Researcher: The target is a DUF2254 domain-containing protein from Mycobacterium.

Its sequence is: MHIGFERTLHQDVRFGLRQLVDIALRALSPAINDPYTAIQVVHHLSAVESVLAARALPDDVRRDGAGELLVWLPYPGFAAYLQVGCGQVRRYGMHEPLVLAALLQLLSAVAQNCVDPSRRAAVRTQIALVARAAQRELADEADRALVVSAAARATEVVENPGTLAPSSSAFGQVAAAQAAASTITAAEDPDIR

The starting minibinder, 63 residues long, is: MSEEEEEERKRLRKEILEILIKMLEKIKEDMKKNSGGSRKNDGVYIEQIEEYLKMLREKAKEL

Backbone model:
């Protein structure tokens, strides 16, 4: 099938996530072996995934001037975007405990921004995959414990969404910045309507 | 689908592209700040990032 448009919303999102991921994978390649750069990329990737976790993303739909449907590309789901951001970094960084810990920090931040249980379930799945990779691939007990500990903290965030209710949670965590942030993030949650 | 939904989709798409551009710029800045002996390959990262930025900026202009 030939689609009449070069890029759609979901293709642009996937492309951008892959660009960030590709930088991290290059940093983790044996020839470069620069886990510090990969960790920095994961921190920036966290910001993008958190935005995606908080937003309602529509299907890609295009119509002609008469309103007739030309293109319908379903939204692939938040789980798919999270897998793009996490999956290969986990696989290529599975021998780097600090890379795995950085992924768990990303998953914690994302969990705080998830607007529904299905997105939190996607985060839970990725936490489990990171923890299993650490248990399987890290020879050093202290390294395994570091990652398992980070996974437990991320799981606590995923499992306690009630303490992060839209009216209170963002304000509590950013009390010092509340004067700057309180008017924007706390005012509306589109999924509550 | 209404015209309001289509305009919202365009706005969301532009917003996400701008976030991606911002993150790539930050990664580039981080690489410049973190130079050292093991950072010999920073030029290759920067060239890759500059190419990605060009593509995303061109796309954002069309929206």
């Amino acid at each position: 099938m030939h689609i009449g448009f070069e890029r759609t919303l979901h293709q642009d999102v996937r492309f951008g996530l892959r660009q960030l991921v590709d930088i991290a994978l290059r940093a983790l390649s044996p020839a470069i072996n620069d886990p510090y750069t990969a960790i920095q990329v994961v921190h920036h990737l966290s910001a993008v995934e958190s935005v995606l976790a908080a937003r309602a993303l529509p299907d890609d739909v295009r119509r002609d001037g008469a309103g007739e449907l030309l293109v319908w590309l379903p939204y692939p789901g938040f789980a798919a975007y999270l897998q793009v951001g996490c999956g290969q970094v986990r696989r290529y960084g599975m021998h780097e405990p600090l890379v795995l810990a950085a992924l768990l920090q990303l998953l914690s931040a994302v969990a705080q921004n998830c607007v529904d249980p299905s997105r939190r379930a996607a985060v839970r799945t990725q936490i489990a995959l990171v923890a299993r990779a650490a248990q399987r691939e890290l020879a050093d007990e202290a390294d395994r414990a570091l990652v398992v500990s980070a996974a437990a903290r991320a799981t606590e965030v995923v499992e306690n969404p009630g303490t992060l209710a839209p009216s209170s949670s963002a304000f509590g965590q950013v009390a010092a910045a509340q004067a700057a942030a309180s008017t924007i993030t706390a005012a509306e949650d589109p999924d509550i309507r | 689908m209404s015209e309001e939904e289509e305009e919202e989709r365009k706005r969301l798409r532009k917003e996400i592209l701008e976030i991606l551009i911002k993150m790539l710029e930050k990664i580039k800045e981080d690489m410049k700040k973190n130079s050292g002996g093991s950072r010999k390959n920073d030029g290759v990262y920067i060239e890759q990032i500059e190419e990605y930025l060009k593509m995303l900026r061109e796309k954002a202009k069309e929206l």

What is the site like?

Modeller: It is mostly helical, with hydrophobic patches bordered by charged side chains and loops, and the binder lays two helices across it. The structures and outcomes are all computed, reflecting predicted interface quality without experimental support.

Researcher: Each step is compared with the best design so far. What does N34K, at the end of the binder's first helix, do?

Modeller: It is predicted to be neutral, so the starting design stays. Asparagine touches target Y36 and hydrogen-bonds to Q40. Lysine instead forms a salt bridge with target D34 and a hydrogen bond to T37, apparently an even trade.

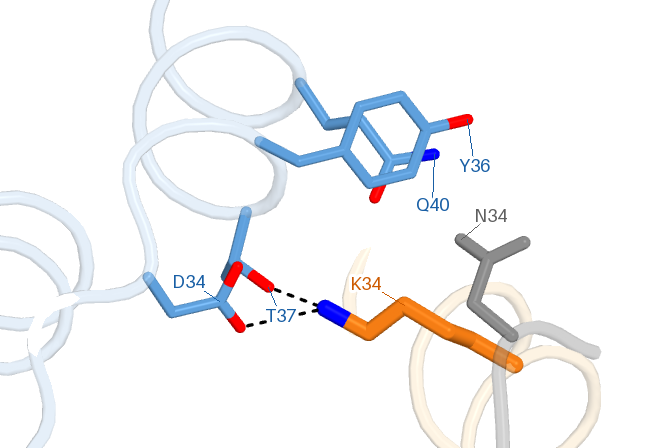
N34K is shown with the old side chain gray, the new one orange, and target D34, Y36, T37 and Q40 blue. Only one of the repeated predictions is pictured each time, with dashes for its possible hydrogen bonds; the text follows the consensus of the predictions, so the two can differ.

Researcher: And E8Y, early in that helix?

Modeller: Computed binding goes up, and the edit is kept. Glutamate has no lasting contact, whereas tyrosine lies against target A56 and P58 and hydrogen-bonds to the A56 backbone. Its ring and hydroxyl seem to suit a loop offering both nonpolar surface and exposed backbone.

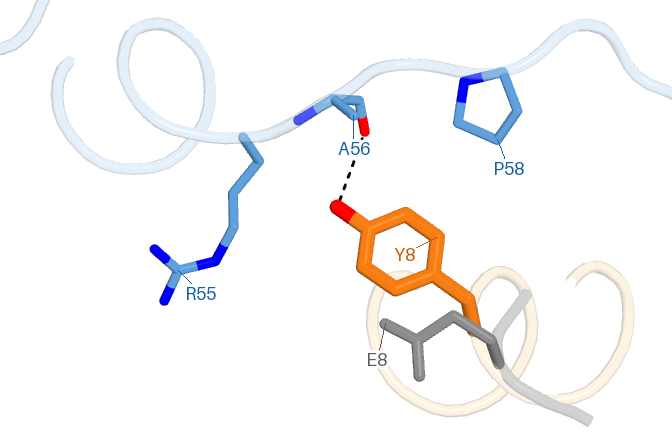
E8Y is shown with target R55, A56 and P58.

Researcher: What about M23S, further along?

Modeller: It is expected to enhance affinity and is carried forward. Both side chains touch target H44, but serine adds a hydrogen bond to it, suggesting that this histidine favors a polar partner.

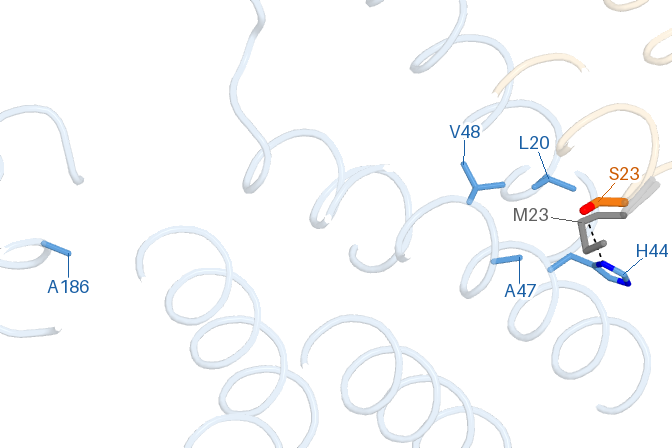
M23S appears with target L20, H44, A47 and V48.

Researcher: The next step pairs M31L in the first helix with K59R in the second.

Modeller: Predicted affinity is higher, so both stay. Leucine, like methionine, only grazes target T37. Arginine retains lysine's salt bridge to target D12 and contact with F15, and trades a hydrogen bond to the E6 backbone for packing against R7, despite their like charges. Neither edit can be credited alone.

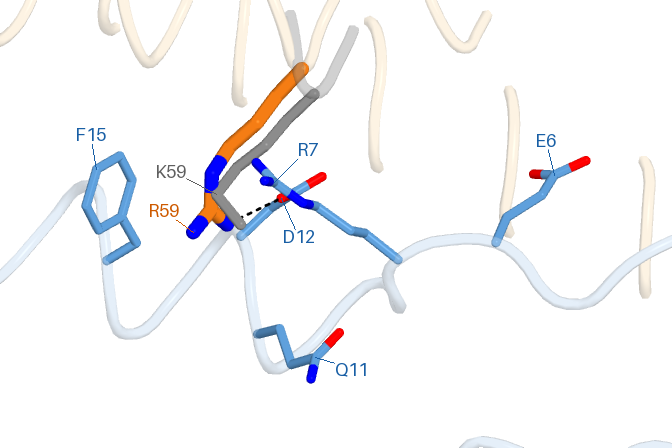
K59R is drawn with target E6, R7, D12 and F15.

Researcher: How does M55Q, in the second helix, fare?

Modeller: Computed binding is about level, and methionine stays. Either side chain rests on target F15, so that contact seems to tolerate a polar replacement.

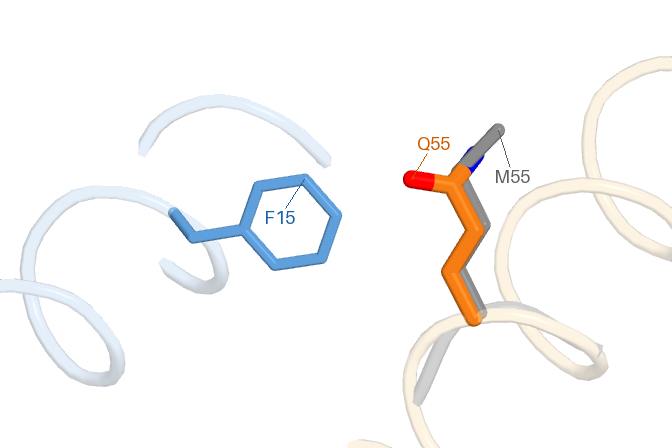
M55Q is shown beside target F15, with the old binder laid onto the new pose.

Researcher: And L20I, midway along the first helix, with E62D near the binder's C-terminus?

Modeller: The pair is predicted to be neutral and is not adopted. Isoleucine covers target G16, L20 and V48 just as leucine does. The shorter aspartate loses glutamate's salt bridge to target R7, which may therefore matter little.

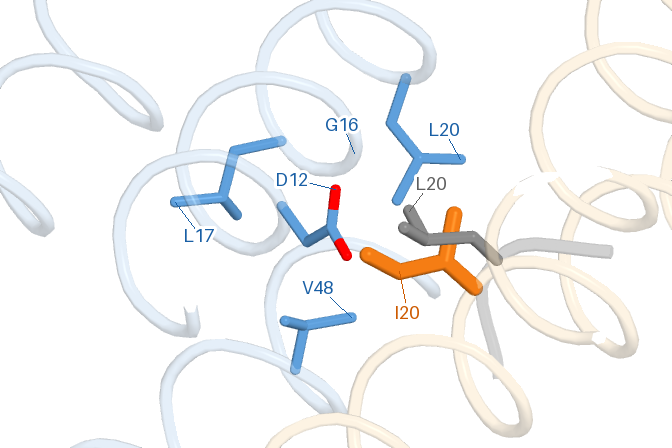
L20I appears with target G16, L20 and V48.

Researcher: What happens with two tyrosines in the first helix, R13Y and S23Y?

Modeller: Predicted affinity is far lower, and both are discarded. Binder Y13 touches target L9, H10, V13 and P58 but lacks arginine's salt bridge to D12. Binder Y23 meets target H44 and A47 without serine's hydrogen bond. The binder also shifts, so the lost polar contacts are only one possible cause.

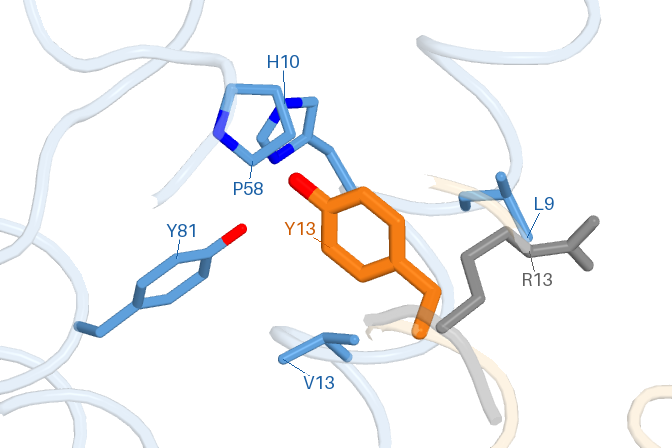
R13Y is shown with target L9, H10, V13 and P58, with the old binder overlaid on the new pose.

Researcher: What about K10A in the first helix with L56Y in the second?

Modeller: Together they are expected to hurt, so neither stays. Binder position 10 has no stable contact either way. At 56, tyrosine gains hydrogen bonds to target Q19 and the G16 backbone but gives up leucine's contact with F15. Binder R59 also leaves target F15, and binder L20 leaves target V48. The lost packing may outweigh the new bonds.

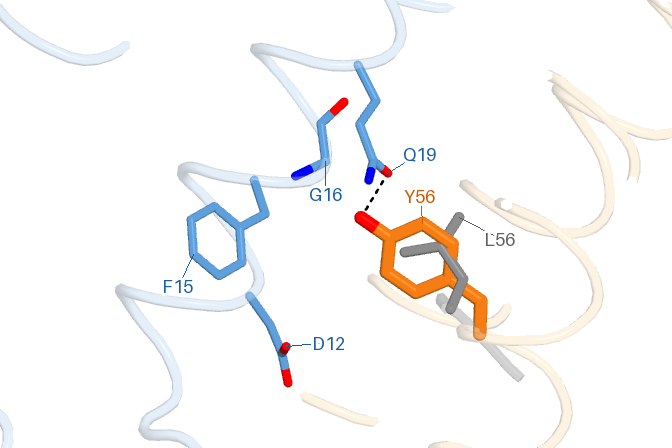
L56Y is drawn with target F15, G16 and Q19.

Researcher: And I16L with L31V, both in the first helix?

Modeller: Predicted affinity hardly moves, and the best design so far stands. Binder residue 16 still lies against target V51 and L52, while residue 31 still only brushes target T37, as fits an exchange of similar hydrophobic side chains.

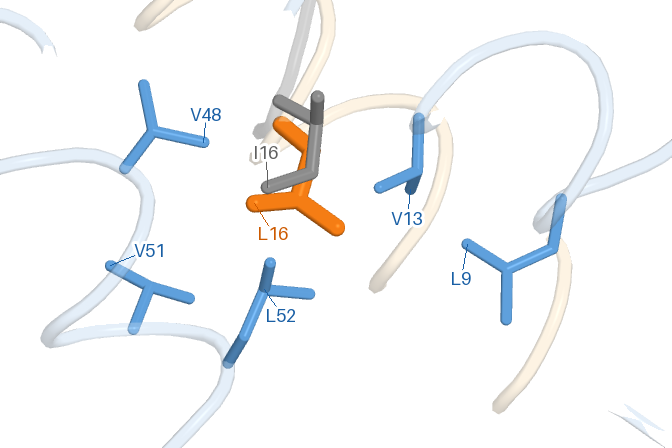
I16L appears with target V13, V48, V51 and L52.

Researcher: What do Y8E and S23L do?

Modeller: Computed binding goes down sharply, and the pair is dropped. Restoring glutamate removes tyrosine's contacts with target A56 and P58, while leucine touches target H44 but cannot hydrogen-bond through its side chain. Two earlier gains are undone, and both losses probably count.

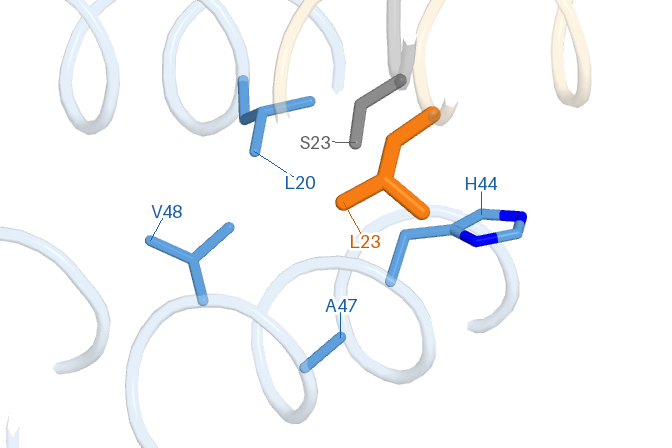
S23L is shown with target L20, H44, A47 and V48.

Researcher: How about S23K with Y45L, early in the second helix?

Modeller: This step is predicted to be strongly deleterious and is set aside. The binder moves: its residue 23 leaves target H44 for F15 and G16, and its residue 45 leaves target R26, A27 and I32 for V51 and R55. Lysine may fit poorly beside that histidine, but this step cannot separate the edits.

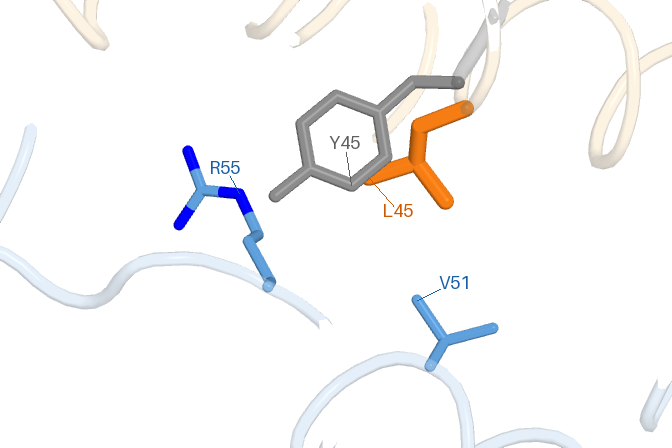
Y45L is drawn with target V51 and R55, with the old binder superimposed on the new pose.

Researcher: And a phenylalanine in each helix, R9F and V44F?

Modeller: They are expected to leave affinity about the same and are not kept. Binder F9 exchanges arginine's hydrogen bond to the target D59 backbone for a hydrophobic patch of L9, L57, P58 and V61, perhaps a balanced swap. Binder F44 leans on target R26 as valine does.

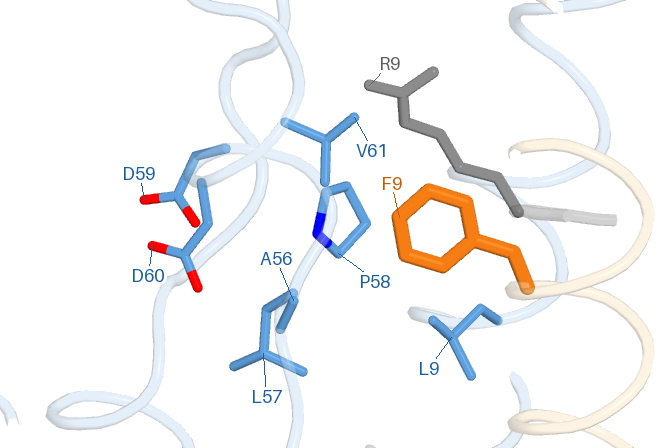
R9F appears with target L9, L57, P58, D59 and V61.

Researcher: What comes of S23H with Y45M?

Modeller: Computed binding holds steady, so the best design so far is unchanged. Histidine preserves the hydrogen bond to target H44, suggesting that a larger residue is acceptable if that bond survives. Methionine keeps tyrosine's contacts with target R26, A27 and I32 and adds T37.

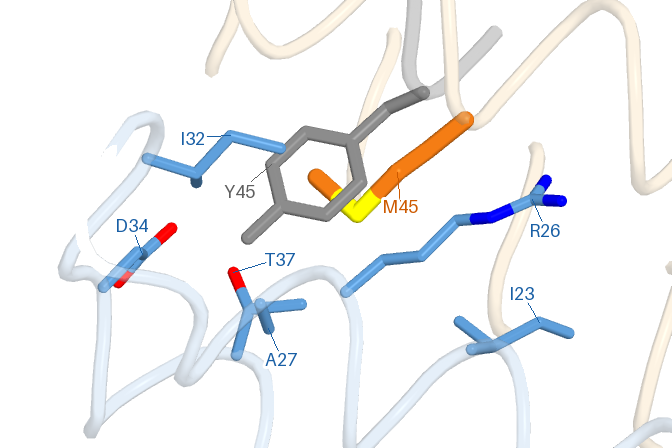
Y45M is shown with target R26, A27, I32 and T37.

Researcher: And Y45E with I49P, one helical turn apart?

Modeller: They are expected to reduce affinity and are left out. Glutamate loses tyrosine's hold on target R26, A27 and I32, and proline scarcely reaches target I23, where isoleucine sits. A charge may suit this largely nonpolar patch poorly, and proline can disturb a helix.

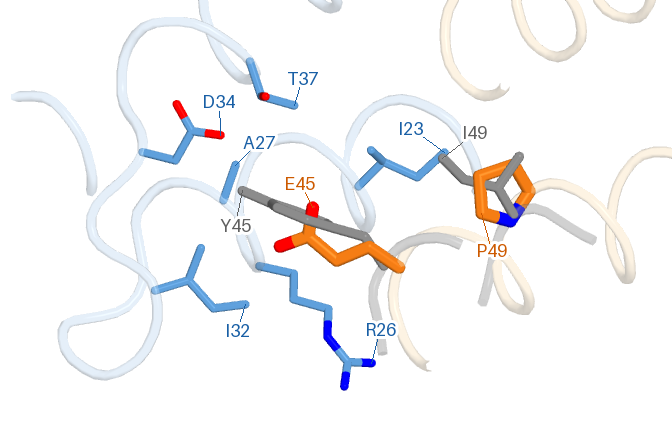
Y45E and I49P are drawn with target I23, R26, A27 and I32.

Researcher: What does I27V do, in the first helix?

Modeller: Predicted affinity is lower, so isoleucine stays. Both residues touch target V41 and H44, so their contacts do not explain the result. Valine, one carbon smaller, may fill the space less well. Elsewhere, binder L56 loses contact with target Q19.

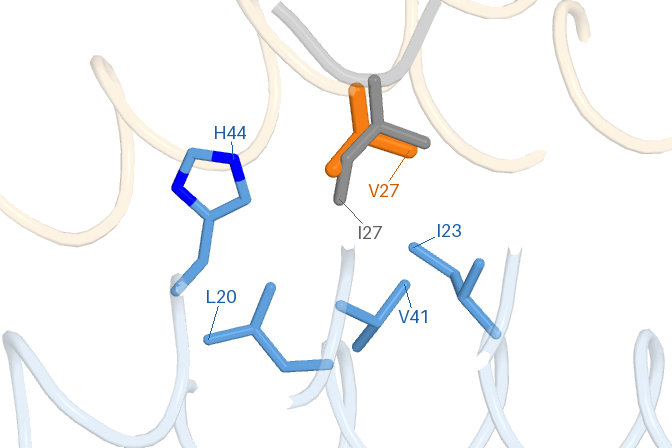
I27V appears with target L20, I23, V41 and H44.

Researcher: What about Y45L with Y52A, both in the second helix?

Modeller: The pair is predicted to be beneficial, and both are kept. Leucine preserves tyrosine's contacts with target R26, A27 and I32. Alanine still touches target Q19 but gives up I23 and D22, including a hydrogen bond to the latter. Meanwhile, binder I16 gains target V48 and binder L31 settles against target T37. Smaller side chains might let the helices seat better, though neither edit is isolated.

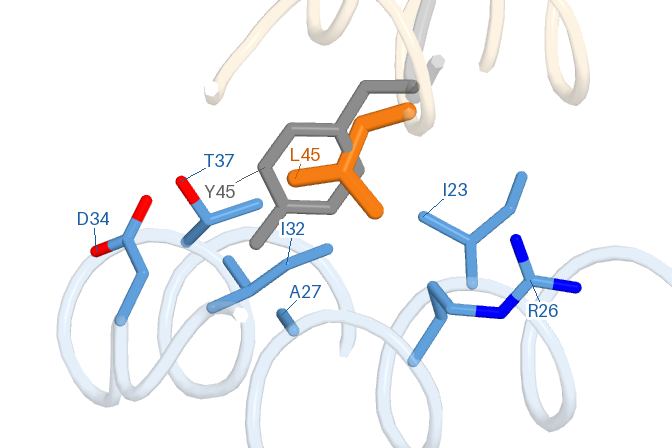
Y45L is shown with target R26, A27, I32 and T37.

Researcher: And R13S, back in the first helix?

Modeller: It is predicted to be neutral, and arginine remains. Arginine touches target L9, hydrogen-bonds to the R7 backbone and forms a salt bridge with D12. Serine simply hydrogen-bonds to target D12, which may be enough.

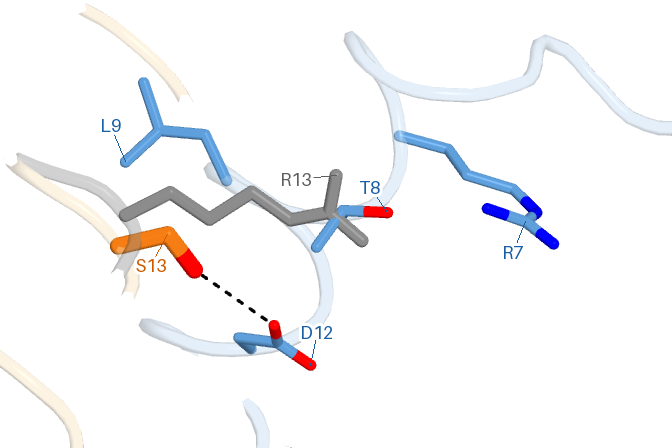
R13S is drawn with target R7, L9 and D12.

Researcher: How do K26E and V44M, one in each helix, fare?

Modeller: Computed binding barely changes, and neither is adopted. Binder residue 26 touches target H44 with either charge. Methionine at 44 keeps valine's contact with target I32 but loses R26, with no evident cost to the pair.

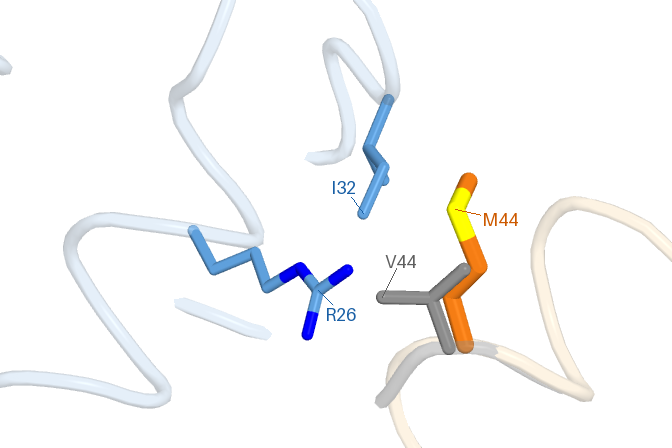
V44M appears with target R26 and I32.

Researcher: Which design is best overall?

Modeller: The one carrying E8Y, M23S, M31L, Y45L, Y52A and K59R. Its predicted affinity is far higher than the starting design's, and its interface is modelled with confidence.

Its sequence is: MSEEEEEYRKRLRKEILEILIKSLEKIKEDLKKNSGGSRKNDGVLIEQIEEALKMLRERAKEL

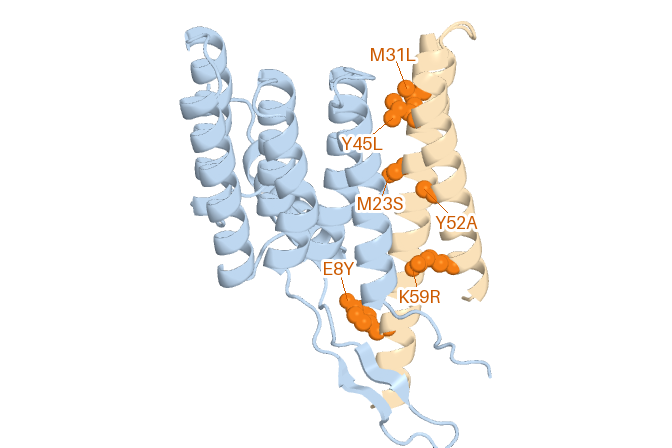
The final complex is shown with the target pale blue, the binder pale orange, and side chains that differ from the start as orange spheres.

Researcher: So what does this target want from a binder?

Modeller: In the first helix, the predictions favor tyrosine at 8 against target A56 and P58, a hydrogen-bonding residue such as serine at 23 for target H44, and isoleucine over valine at 27. Hydrophobic residues at binder positions 16 and 20 cover the patch around target V48, while arginine or serine at 13 partners target D12.

In the second helix, they favor an uncharged, largely hydrophobic residue at 45 against target A27 and I32, with the best design pairing leucine there with alanine at 52. Binder I49 covers target I23, and binder L56 and R59 meet target F15.

They argue against losing the hydrogen bond to target H44, placing tyrosine at binder position 56, or combining glutamate at 45 with proline at 49, although each of these warnings rests on paired edits.